Substitutions in a nanobody against a carrier domain-containing protein

The target is a carrier domain-containing protein from Actinomycetes: MSEMNSAAVKTGQTTSEWDPPFEATIRPYLPFLSPDSPLTGDADLPDLGLDSVGSVELLAALETAYGVRFKDDALKLENFASPDLIWRTLQEKTEPDD

The starting binder is a nanobody, numbered sequentially along its chain: QVQLVESGGGVVQAGGSLRLSCAASGSGVFIVRMAWYRQAPGNVRRLVAAIIPSLKKINYEDSVRGRFTISRDNAENTVSLQMNSLKPEDTAIYYCNVRWFDLVTGEHSDSWGQGTQVTVSS

Modelled complex:
């Protein structure tokens, strides 16, 4: 039986390259984003309700989701301004954890 | 749920090679991370190699870097560990681990293989 929605089918979003676990992890931290609205790569996360406490919690949630740890230099506020920036930070500033 | 089937273990002389394979299956899941761990007698289970495809990340334990290669086949959701230049200290039970995301519930989980013995004789 072929696999539905495998990792190879991640490009269904028009503005981003992230995978389904990424968006599912971020959305709970965005109280002002309607469930019906798409999350775009350039979305202003603070405007969507991501505050400093939420940012710390989101960072930990992403570490758990992907089995990674963010490096110390990844903890700049600017890296959490939009989904595209967070995705890039995940790619560039993390290491797989044990 | 993700089910794992491991294969490829065995006995080999030092300097030899083995290839471990782990096939993952399941519906309604997204596989996030695939890894191999090993556990020598009297020791804790430790990471050998991990791959996170969407982040384009691969990591290796220092003692196997340059000798072991982790790879995956998207078409079959199979992760493999090619083990070259094997040493007696590589003797251990090797476990496949897959971290997956349930597309229905939005929850993450881990699945583990049953373990396969690798024995490297002098």
């Amino acid at each position: 039986m072929s696999e539905m929605n495998s990792a190879a089918v991640k490009t269904g979003q028009t503005t981003s390259e992230w995978d389904p676990p990424f968006e599912a992890t971020i959305r709970p931290y965005l109280p002002f984003l309607s469930p019906d609205s798409p999350l775009t790569g350039d979305a202003d996360l603070p405007d969507l309700g991501l505050d400093s406490v939420g940012s710390v919690e989101l960072l930990a949630a992403l570490e758990t989701a992907y089995g990674v740890r963010f490096k110390d230099d990844a903890l700049k506020l600017e890296n959490f301004a939009s989904p595209d920036l967070i995705w890039r930070t995940l790619q560039e500033k993390t290491e797989p954890d044990d | 749920q993700v089910q794992l089937v491991e294969s490829g273990g065995g006995v080999v002389q030092a300097g030899g090679s083995l290839r471990l394979s782990c096939a993952a299956s399941g519906s309604g899941v997204f596989i996030v991370r695939m890894a191999w761990y090993r556990q020598a007698p009297g020791n804790v289970r430790r990471l050998v190699a991990a791959i996170i495809p969407s982040l384009k990340k691969i990591n290796y334990e220092d003692s196997v870097r340059g000798r072991f290669t982790i790879s995956r086949d998207n078409a079959e959701n199979t992760v493999s560990l090619q083990m070259n230049s094997l040493k007696p200290e590589d003797t251990a039970i090797y476990y496949c681990n897959v971290r997956w995301f349930d597309l229905v519930t939005g929850e993450h989980s881990d699945s583990w293989g049953q373990g396969t013995q690798v024995t490297v004789s002098s």

All structures and outcomes here are computed predictions, judged at the binding interface rather than measured.

Each variant substitutes binder residues in the reference, the best design so far, which is initially the starting nanobody. We begin with Val29Tyr + Phe30Met in CDR1. Val29 has no stable contact, while Phe30 rests on the target's Asp19, Pro20 and Pro21. The variant's predicted engagement with the target remains steady, so the reference stands. Tyr29 also finds no lasting partner, and Met30 covers the same patch, suggesting that a flexible nonpolar chain can stand in for the ring.

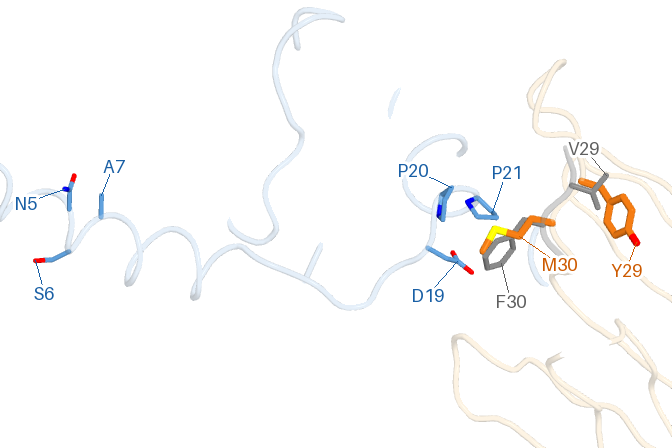
Val29Tyr + Phe30Met near the target's Asp19, Pro20 and Pro21, with old side chains gray, new ones orange and target residues blue. In every panel, a dashed line is a polar contact in that particular model; the discussion ignores those that don't recur across predictions.

Phe30Tyr + Arg99Glu changes that ring along with CDR3's Arg99, which hydrogen-bonds to the backbone of the target's Thr64. The predicted outcome against the reference is a wash, and neither substitution is kept. Tyr30 retains the packing and adds a hydrogen bond to the target's Asp19, while Glu99 only grazes the Thr64 region. The gained and lost bonds may cancel, or both may matter little.

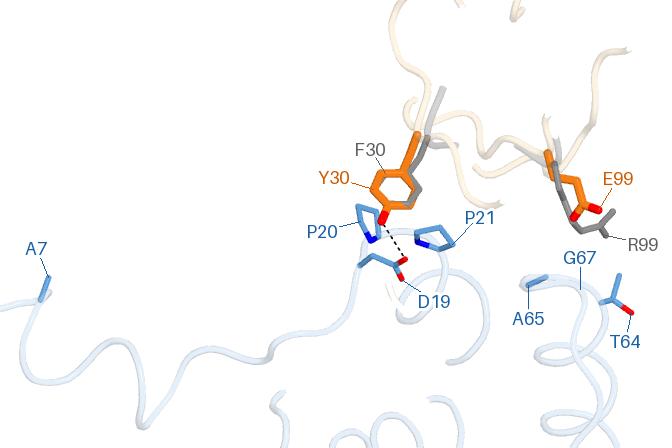
Phe30Tyr + Arg99Glu with the target's Asp19, Pro20, Pro21, Thr64, Ala65 and Gly67.

Phe101Lys + Leu103Arg alters CDR3, where Phe101 lies against the target's Pro21 and Ala24, and Leu103 against its Pro20. Introduced into the reference, the pair produces a large loss in predicted binding. No reliable pose emerges, so new contacts cannot be read. Charged side chains probably suit this nonpolar patch poorly, though we cannot apportion the blame.

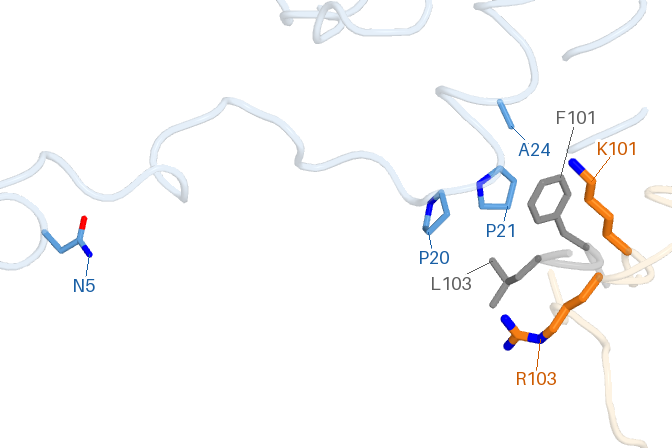
Phe101Lys + Leu103Arg with the target's Pro20, Pro21 and Ala24.

Ser54Asn + Leu55Phe lies in CDR2. Ser54 hydrogen-bonds to the target's Asp19 and touches its Trp87, while Leu55 nestles among the target's Tyr66, Trp87, Leu90 and Gln91. This variant is predicted to bind more weakly than the reference. Asn54 keeps the hydrogen bond but loses the packing, and Phe55 meets the same partners as leucine. Either may fit less well, and a new salt bridge from the binder's Arg33 to the target's Asp97 does not make up for it.

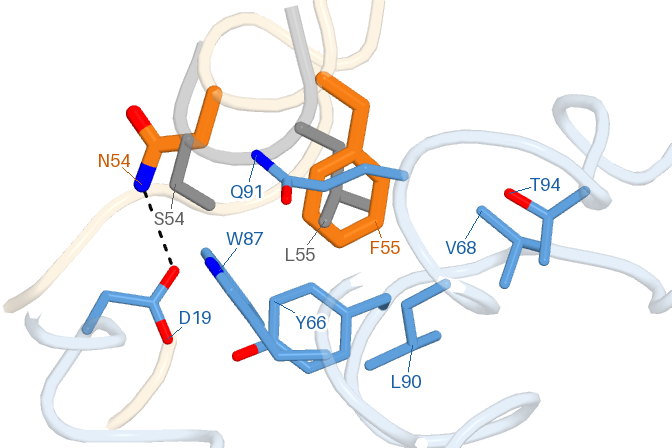
Ser54Asn + Leu55Phe with the target's Asp19, Tyr66, Trp87, Leu90 and Gln91.

Ser109Gly replaces a CDR3 residue that has no lasting contact with the target. Engagement likely intensifies in this variant, which becomes the reference. Gly109 makes no stable contact either, but the binder's Phe101, Leu103 and His108 now reach the target's Ala65, Pro21 and Thr64, respectively. Glycine permits backbone angles that other residues disfavor, so it may let the loop settle closer.

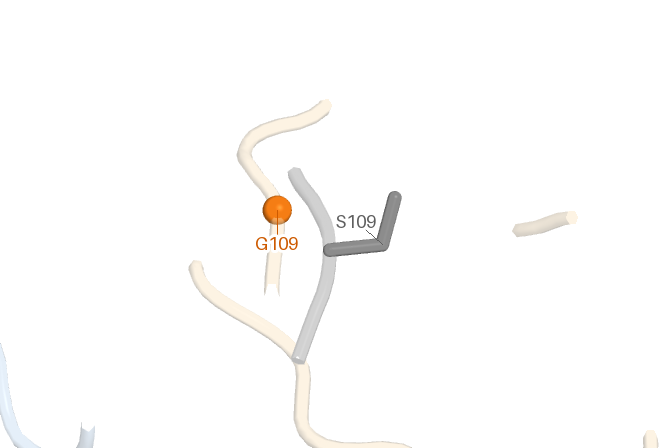
Ser109Gly, with no target residue near enough to be drawn.

Leu103Tyr changes a side chain that now spans the target's Pro20 and Pro21. Relative to the reference, the predicted outcome is a loss. Tyr103 touches only Pro20, and the binder's Phe101 leaves the target's Ala65. The larger, more polar ring seems to fit these prolines less well than leucine.

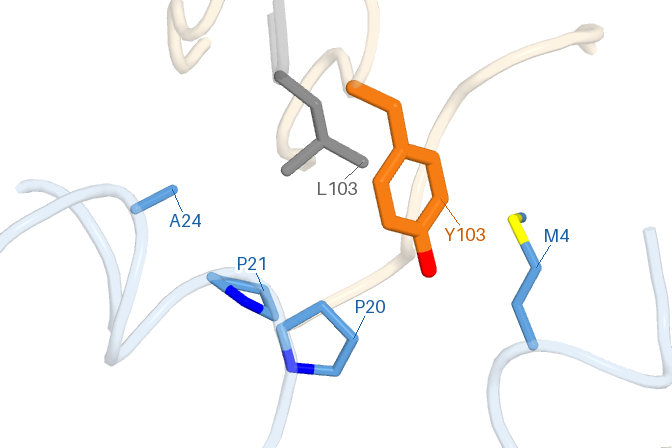
Leu103Tyr with the target's Pro20, Pro21 and Ala24.

Ser54Gly + Arg99Ile replaces the serine that contacts the target's Asp19 and Trp87 and the arginine bonded to its Thr64 backbone. Together they produce a gain in predicted binding, and both enter the reference. The new residues only brush the target, but the binder's Leu47, Ile52 and Leu55 pick up the target's Pro96, Tyr66 and Gln91, respectively, while some other contacts lapse. Shedding polar groups that are costly to strip of water may help, although neither substitution can be credited alone.

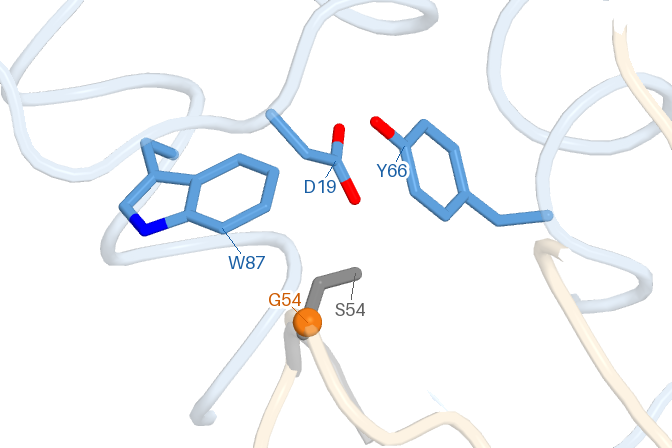
Ser54Gly with the target's Asp19, Tyr66 and Trp87.

Ile52Val + Leu55Asn changes CDR2 residues that both touch the target's Tyr66, with Leu55 also meeting its Trp87, Leu90 and Gln91. Built from the reference, this variant is by far the weaker binder in the prediction. It has no dependable pose. Putting a polar amide into a largely hydrophobic pocket is a plausible cause, but the shortening at position 52 could contribute.

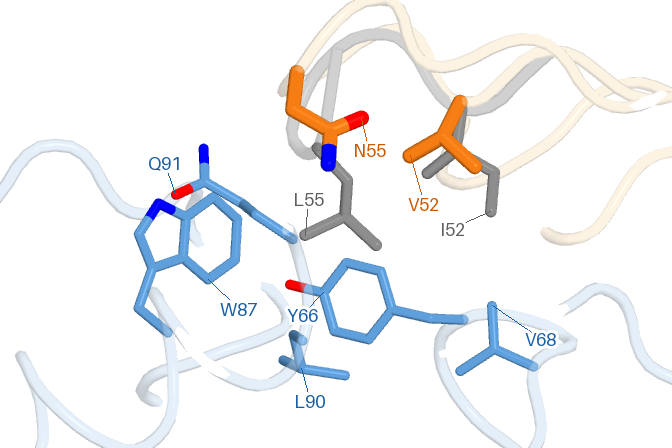
Ile52Val + Leu55Asn laid onto the earlier design's pose, with the target's Tyr66, Trp87, Leu90 and Gln91.

Asn59Trp replaces a CDR2 residue lying against the target's Pro96. Predicted engagement strengthens, and the substitution is carried into the reference. Trp59 rests on the same proline, probably to better effect, since a broad aromatic face complements a proline ring. The binder's Ala50 also touches Pro96, its framework Leu47 reaches the target's Asp98, and its Arg33 regains a hydrogen bond to the target's Asp97 backbone.

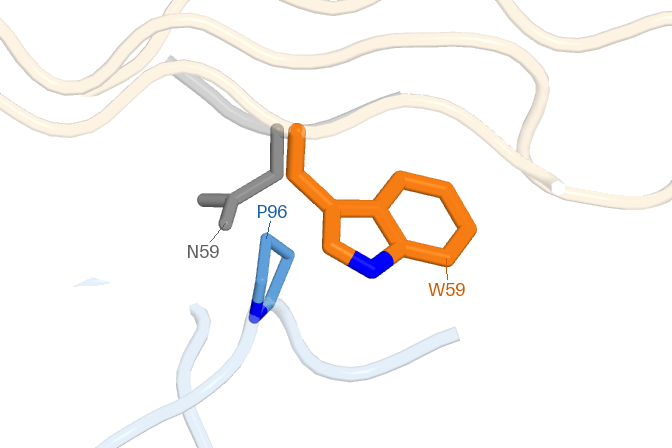
Asn59Trp with the target's Pro96.

Leu55Gly removes the side chain seated among the target's Tyr66, Trp87, Leu90 and Gln91. Compared with the reference, the computed result is a large loss. Gly55 holds no stable contact, the pose shifts, and the binder's Lys57 loses its hydrogen bonds to the backbone of the target's Gln91 and Thr94. The leucine appears to anchor the loop and position its neighbors.

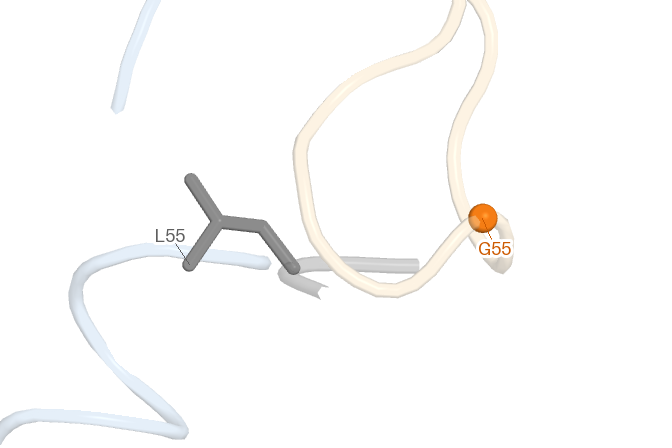
Leu55Gly with the old binder laid onto the new pose and no target residue near enough to be drawn.

Phe101Ile exchanges the ring that now covers the target's Pro20, Pro21 and Ala24. It produces no net change in predicted binding and is not kept. Ile101 retains only Pro21, which suggests that nonpolar contact there is enough without the ring's full reach.

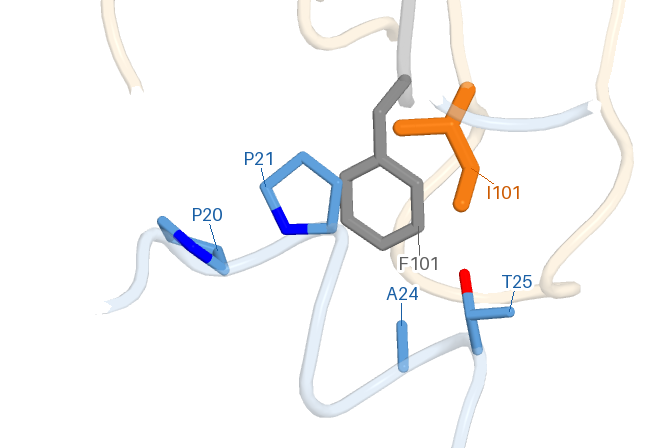
Phe101Ile with the target's Pro20, Pro21, Ala24 and Thr25.

Gly54Asp adds a side chain where the reference only skims the target's Asp19, Trp87 and Gln91. This variant is predicted to be a much weaker binder. Asp54 presses against Trp87 and Asp19, bringing negative charges close together, and their repulsion is the likely cost.

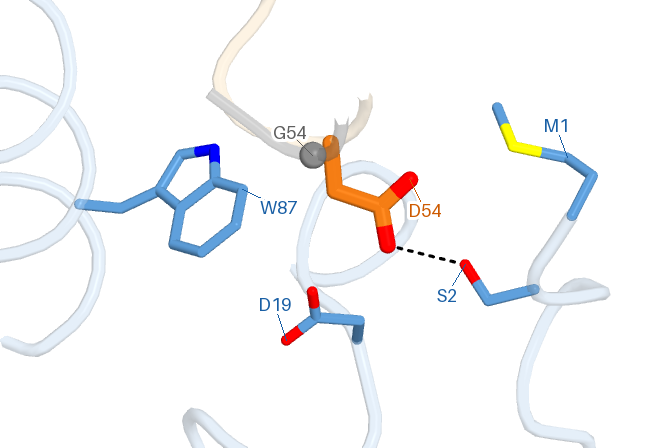
Gly54Asp with the target's Asp19 and Trp87.

Leu55His + Lys57Leu changes the leucine in the target's Tyr66 and Trp87 pocket and the lysine bonded to its Gln91 and Thr94 backbone. Predicted engagement fades sharply. His55 keeps leucine's partners, but Leu57 has no lasting contact and its side chain cannot donate hydrogen bonds. Those missing bonds, a polar ring in the pocket, or both could be responsible.

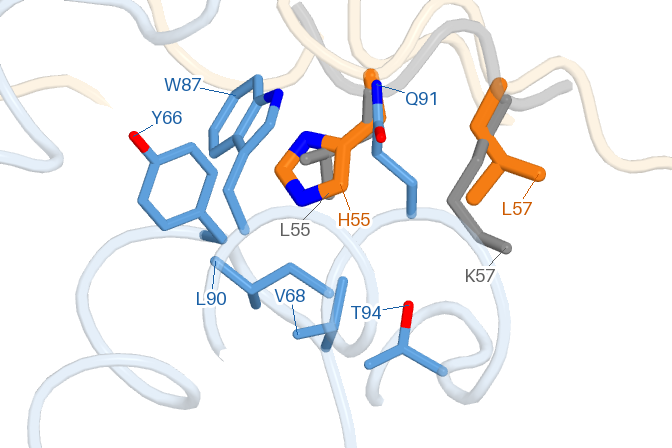
Leu55His + Lys57Leu with the target's Tyr66, Trp87, Leu90, Gln91 and Thr94.

Gly54Arg returns to the glycine lying lightly by the target's Asp19, Trp87 and Gln91. Against the reference, the predicted outcome is a loss, though milder than with aspartate. Arg54 packs against Asp19 and Trp87 and hydrogen-bonds to the backbone of the target's Ser16, Glu17 and Trp18, while the binder's Ala50 leaves the target's Pro96. Since both charges fare worse than glycine, bulk or backbone strain probably matters as well as charge.

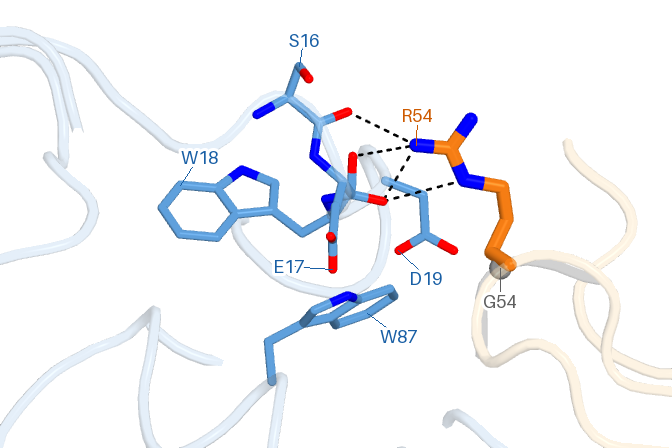
Gly54Arg with the target's Ser16, Glu17, Trp18, Asp19 and Trp87.

Arg33Asn shortens a CDR1 residue that hydrogen-bonds to the backbone of the target's Gly67 and Asp97. It produces a loss in predicted binding relative to the reference. Asn33 bonds to the target's Tyr66 backbone instead, and the binder's Ala50 again leaves the target's Pro96. Arginine's length likely lets it bridge separate stretches of the target, and its charge may suit the acidic tail.

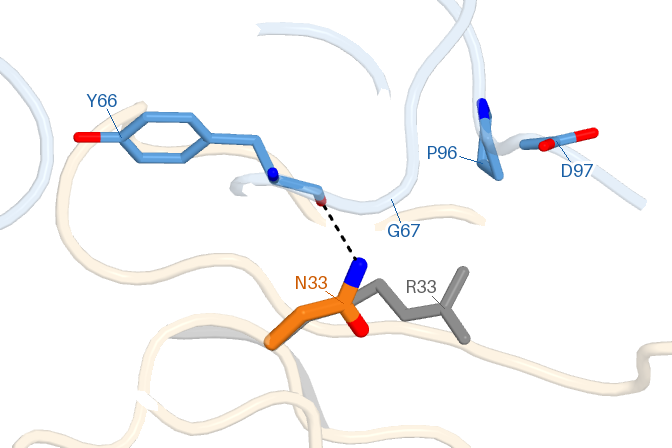
Arg33Asn with the target's Tyr66, Gly67, Pro96 and Asp97.

Ala50Leu + Leu55Tyr enlarges CDR2 residues that touch the target's Pro96 and its Tyr66 and Trp87 pocket, respectively. The variant is expected to bind more weakly than the reference. Both new side chains keep the old partners, but the binder loses the hydrogen bonds from Arg33 to the target's Asp97 and from Lys57 to its Gln91 and Thr94. Extra bulk at either site may push these groups out of reach.

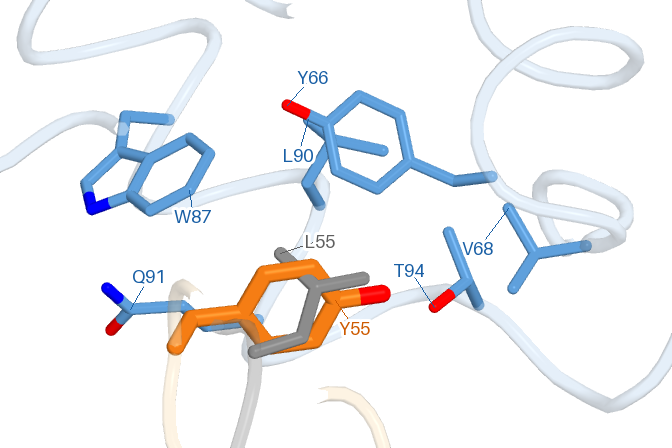
Leu55Tyr with the target's Tyr66, Trp87, Leu90, Gln91 and Thr94.

Leu55Asn, this time alone, replaces the leucine among the target's Tyr66, Trp87, Leu90 and Gln91. Engagement likely falls steeply. Asn55 makes no stable contact, and the binder's Lys57 loses its bond to the target's Gln91 and approaches the like-charged Lys71 of the target. Asparagine is close to leucine in size, so polarity is the probable problem. This substitution could by itself account for the earlier result with Ile52Val.

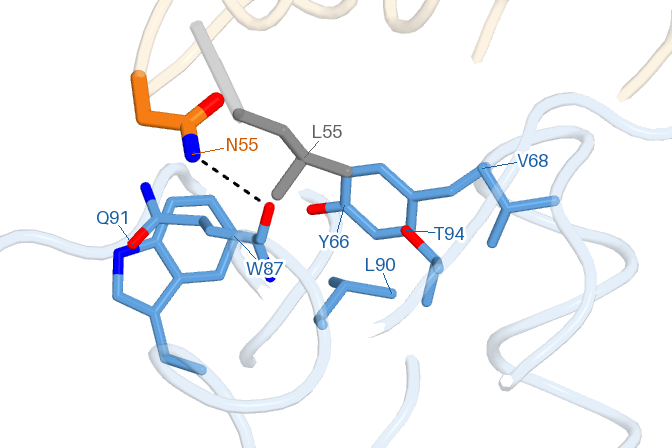
Leu55Asn with the target's Tyr66, Trp87, Leu90, Gln91 and Thr94.

Gly54Tyr + Leu55Phe places rings at the glycine skimming the target's Asp19, Trp87 and Gln91 and at the neighboring pocket leucine. The predicted outcome against the reference is a large loss. Tyr54 lies against the target's Trp18, Asp19 and Trp87 and bonds through its backbone to Gln91, while Phe55 keeps leucine's partners. These contacts do not explain the loss, though crowding from either ring is possible.

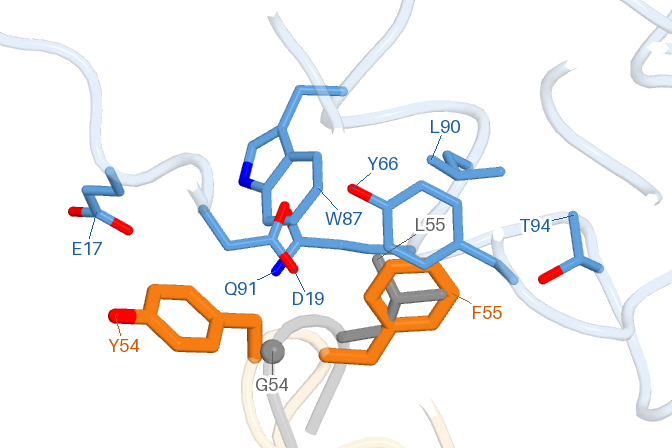
Gly54Tyr + Leu55Phe with the target's Asp19, Tyr66, Trp87, Leu90 and Gln91.

His108Lys replaces a CDR3 residue resting on the target's Ala65. It produces no net change in predicted binding, so the reference stands. Lys108 trades that packing for a hydrogen bond to the target's Thr25, apparently an even exchange.

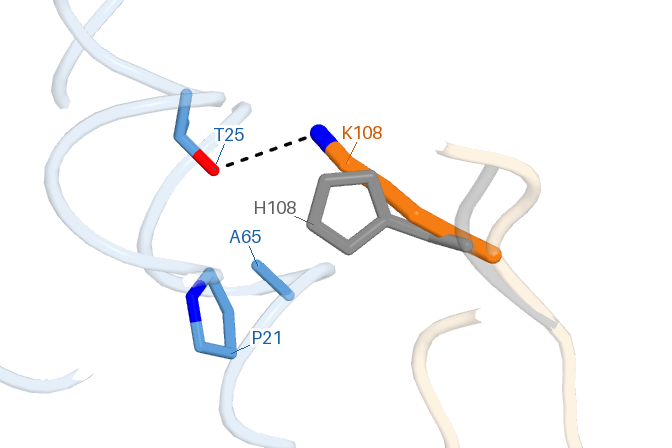
His108Lys with the target's Pro21, Thr25 and Ala65.

The best design overall carries Ser54Gly + Asn59Trp + Arg99Ile + Ser109Gly. It has a confidently modelled interface and is predicted to bind far better than the starting nanobody.

Its sequence is: QVQLVESGGGVVQAGGSLRLSCAASGSGVFIVRMAWYRQAPGNVRRLVAAIIPGLKKIWYEDSVRGRFTISRDNAENTVSLQMNSLKPEDTAIYYCNVIWFDLVTGEHGDSWGQGTQVTVSS

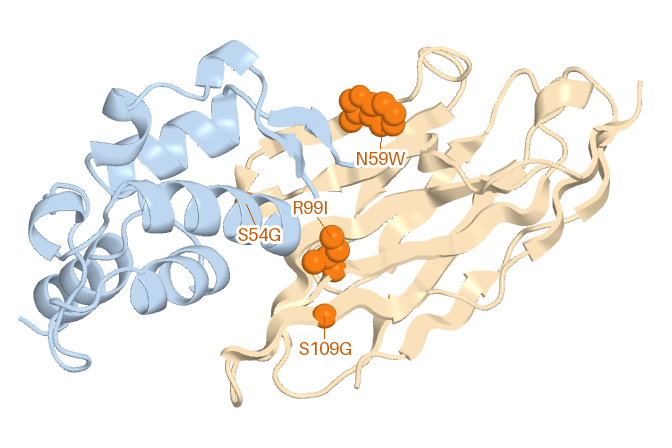
The whole final complex, with the target pale blue, the binder pale orange and side chains that differ from the start as orange spheres.

For this target, the predictions favor above all a leucine at binder position 55, filling the pocket formed by the target's Tyr66, Trp87, Leu90 and Gln91. Glycine and asparagine there cost heavily, and every variant with a ring there loses ground, although each carries another substitution. Next door, position 54 does best as glycine. Avoid bulk there, and especially a negative charge facing the target's Asp19.

The predictions also favor tryptophan at binder position 59 against the target's Pro96, and long hydrogen-bond donors that reach the target's backbone: the binder's Arg33 to Gly67 and Asp97, and probably its Lys57 to Gln91 and Thr94. The target's Pro20, Pro21 and Ala24 are best covered by nonpolar side chains at binder positions 30, 101 and 103. The first two allow some variety, while 103 prefers leucine to tyrosine, and positive charges at 101 and 103 together should be avoided. Glycine is favored at binder position 109, apparently through loop shape, whereas position 108 is tolerant and Ile99 is supported only in combination with Gly54. Throughout, an added hydrogen bond or contact is no guarantee of better predicted binding.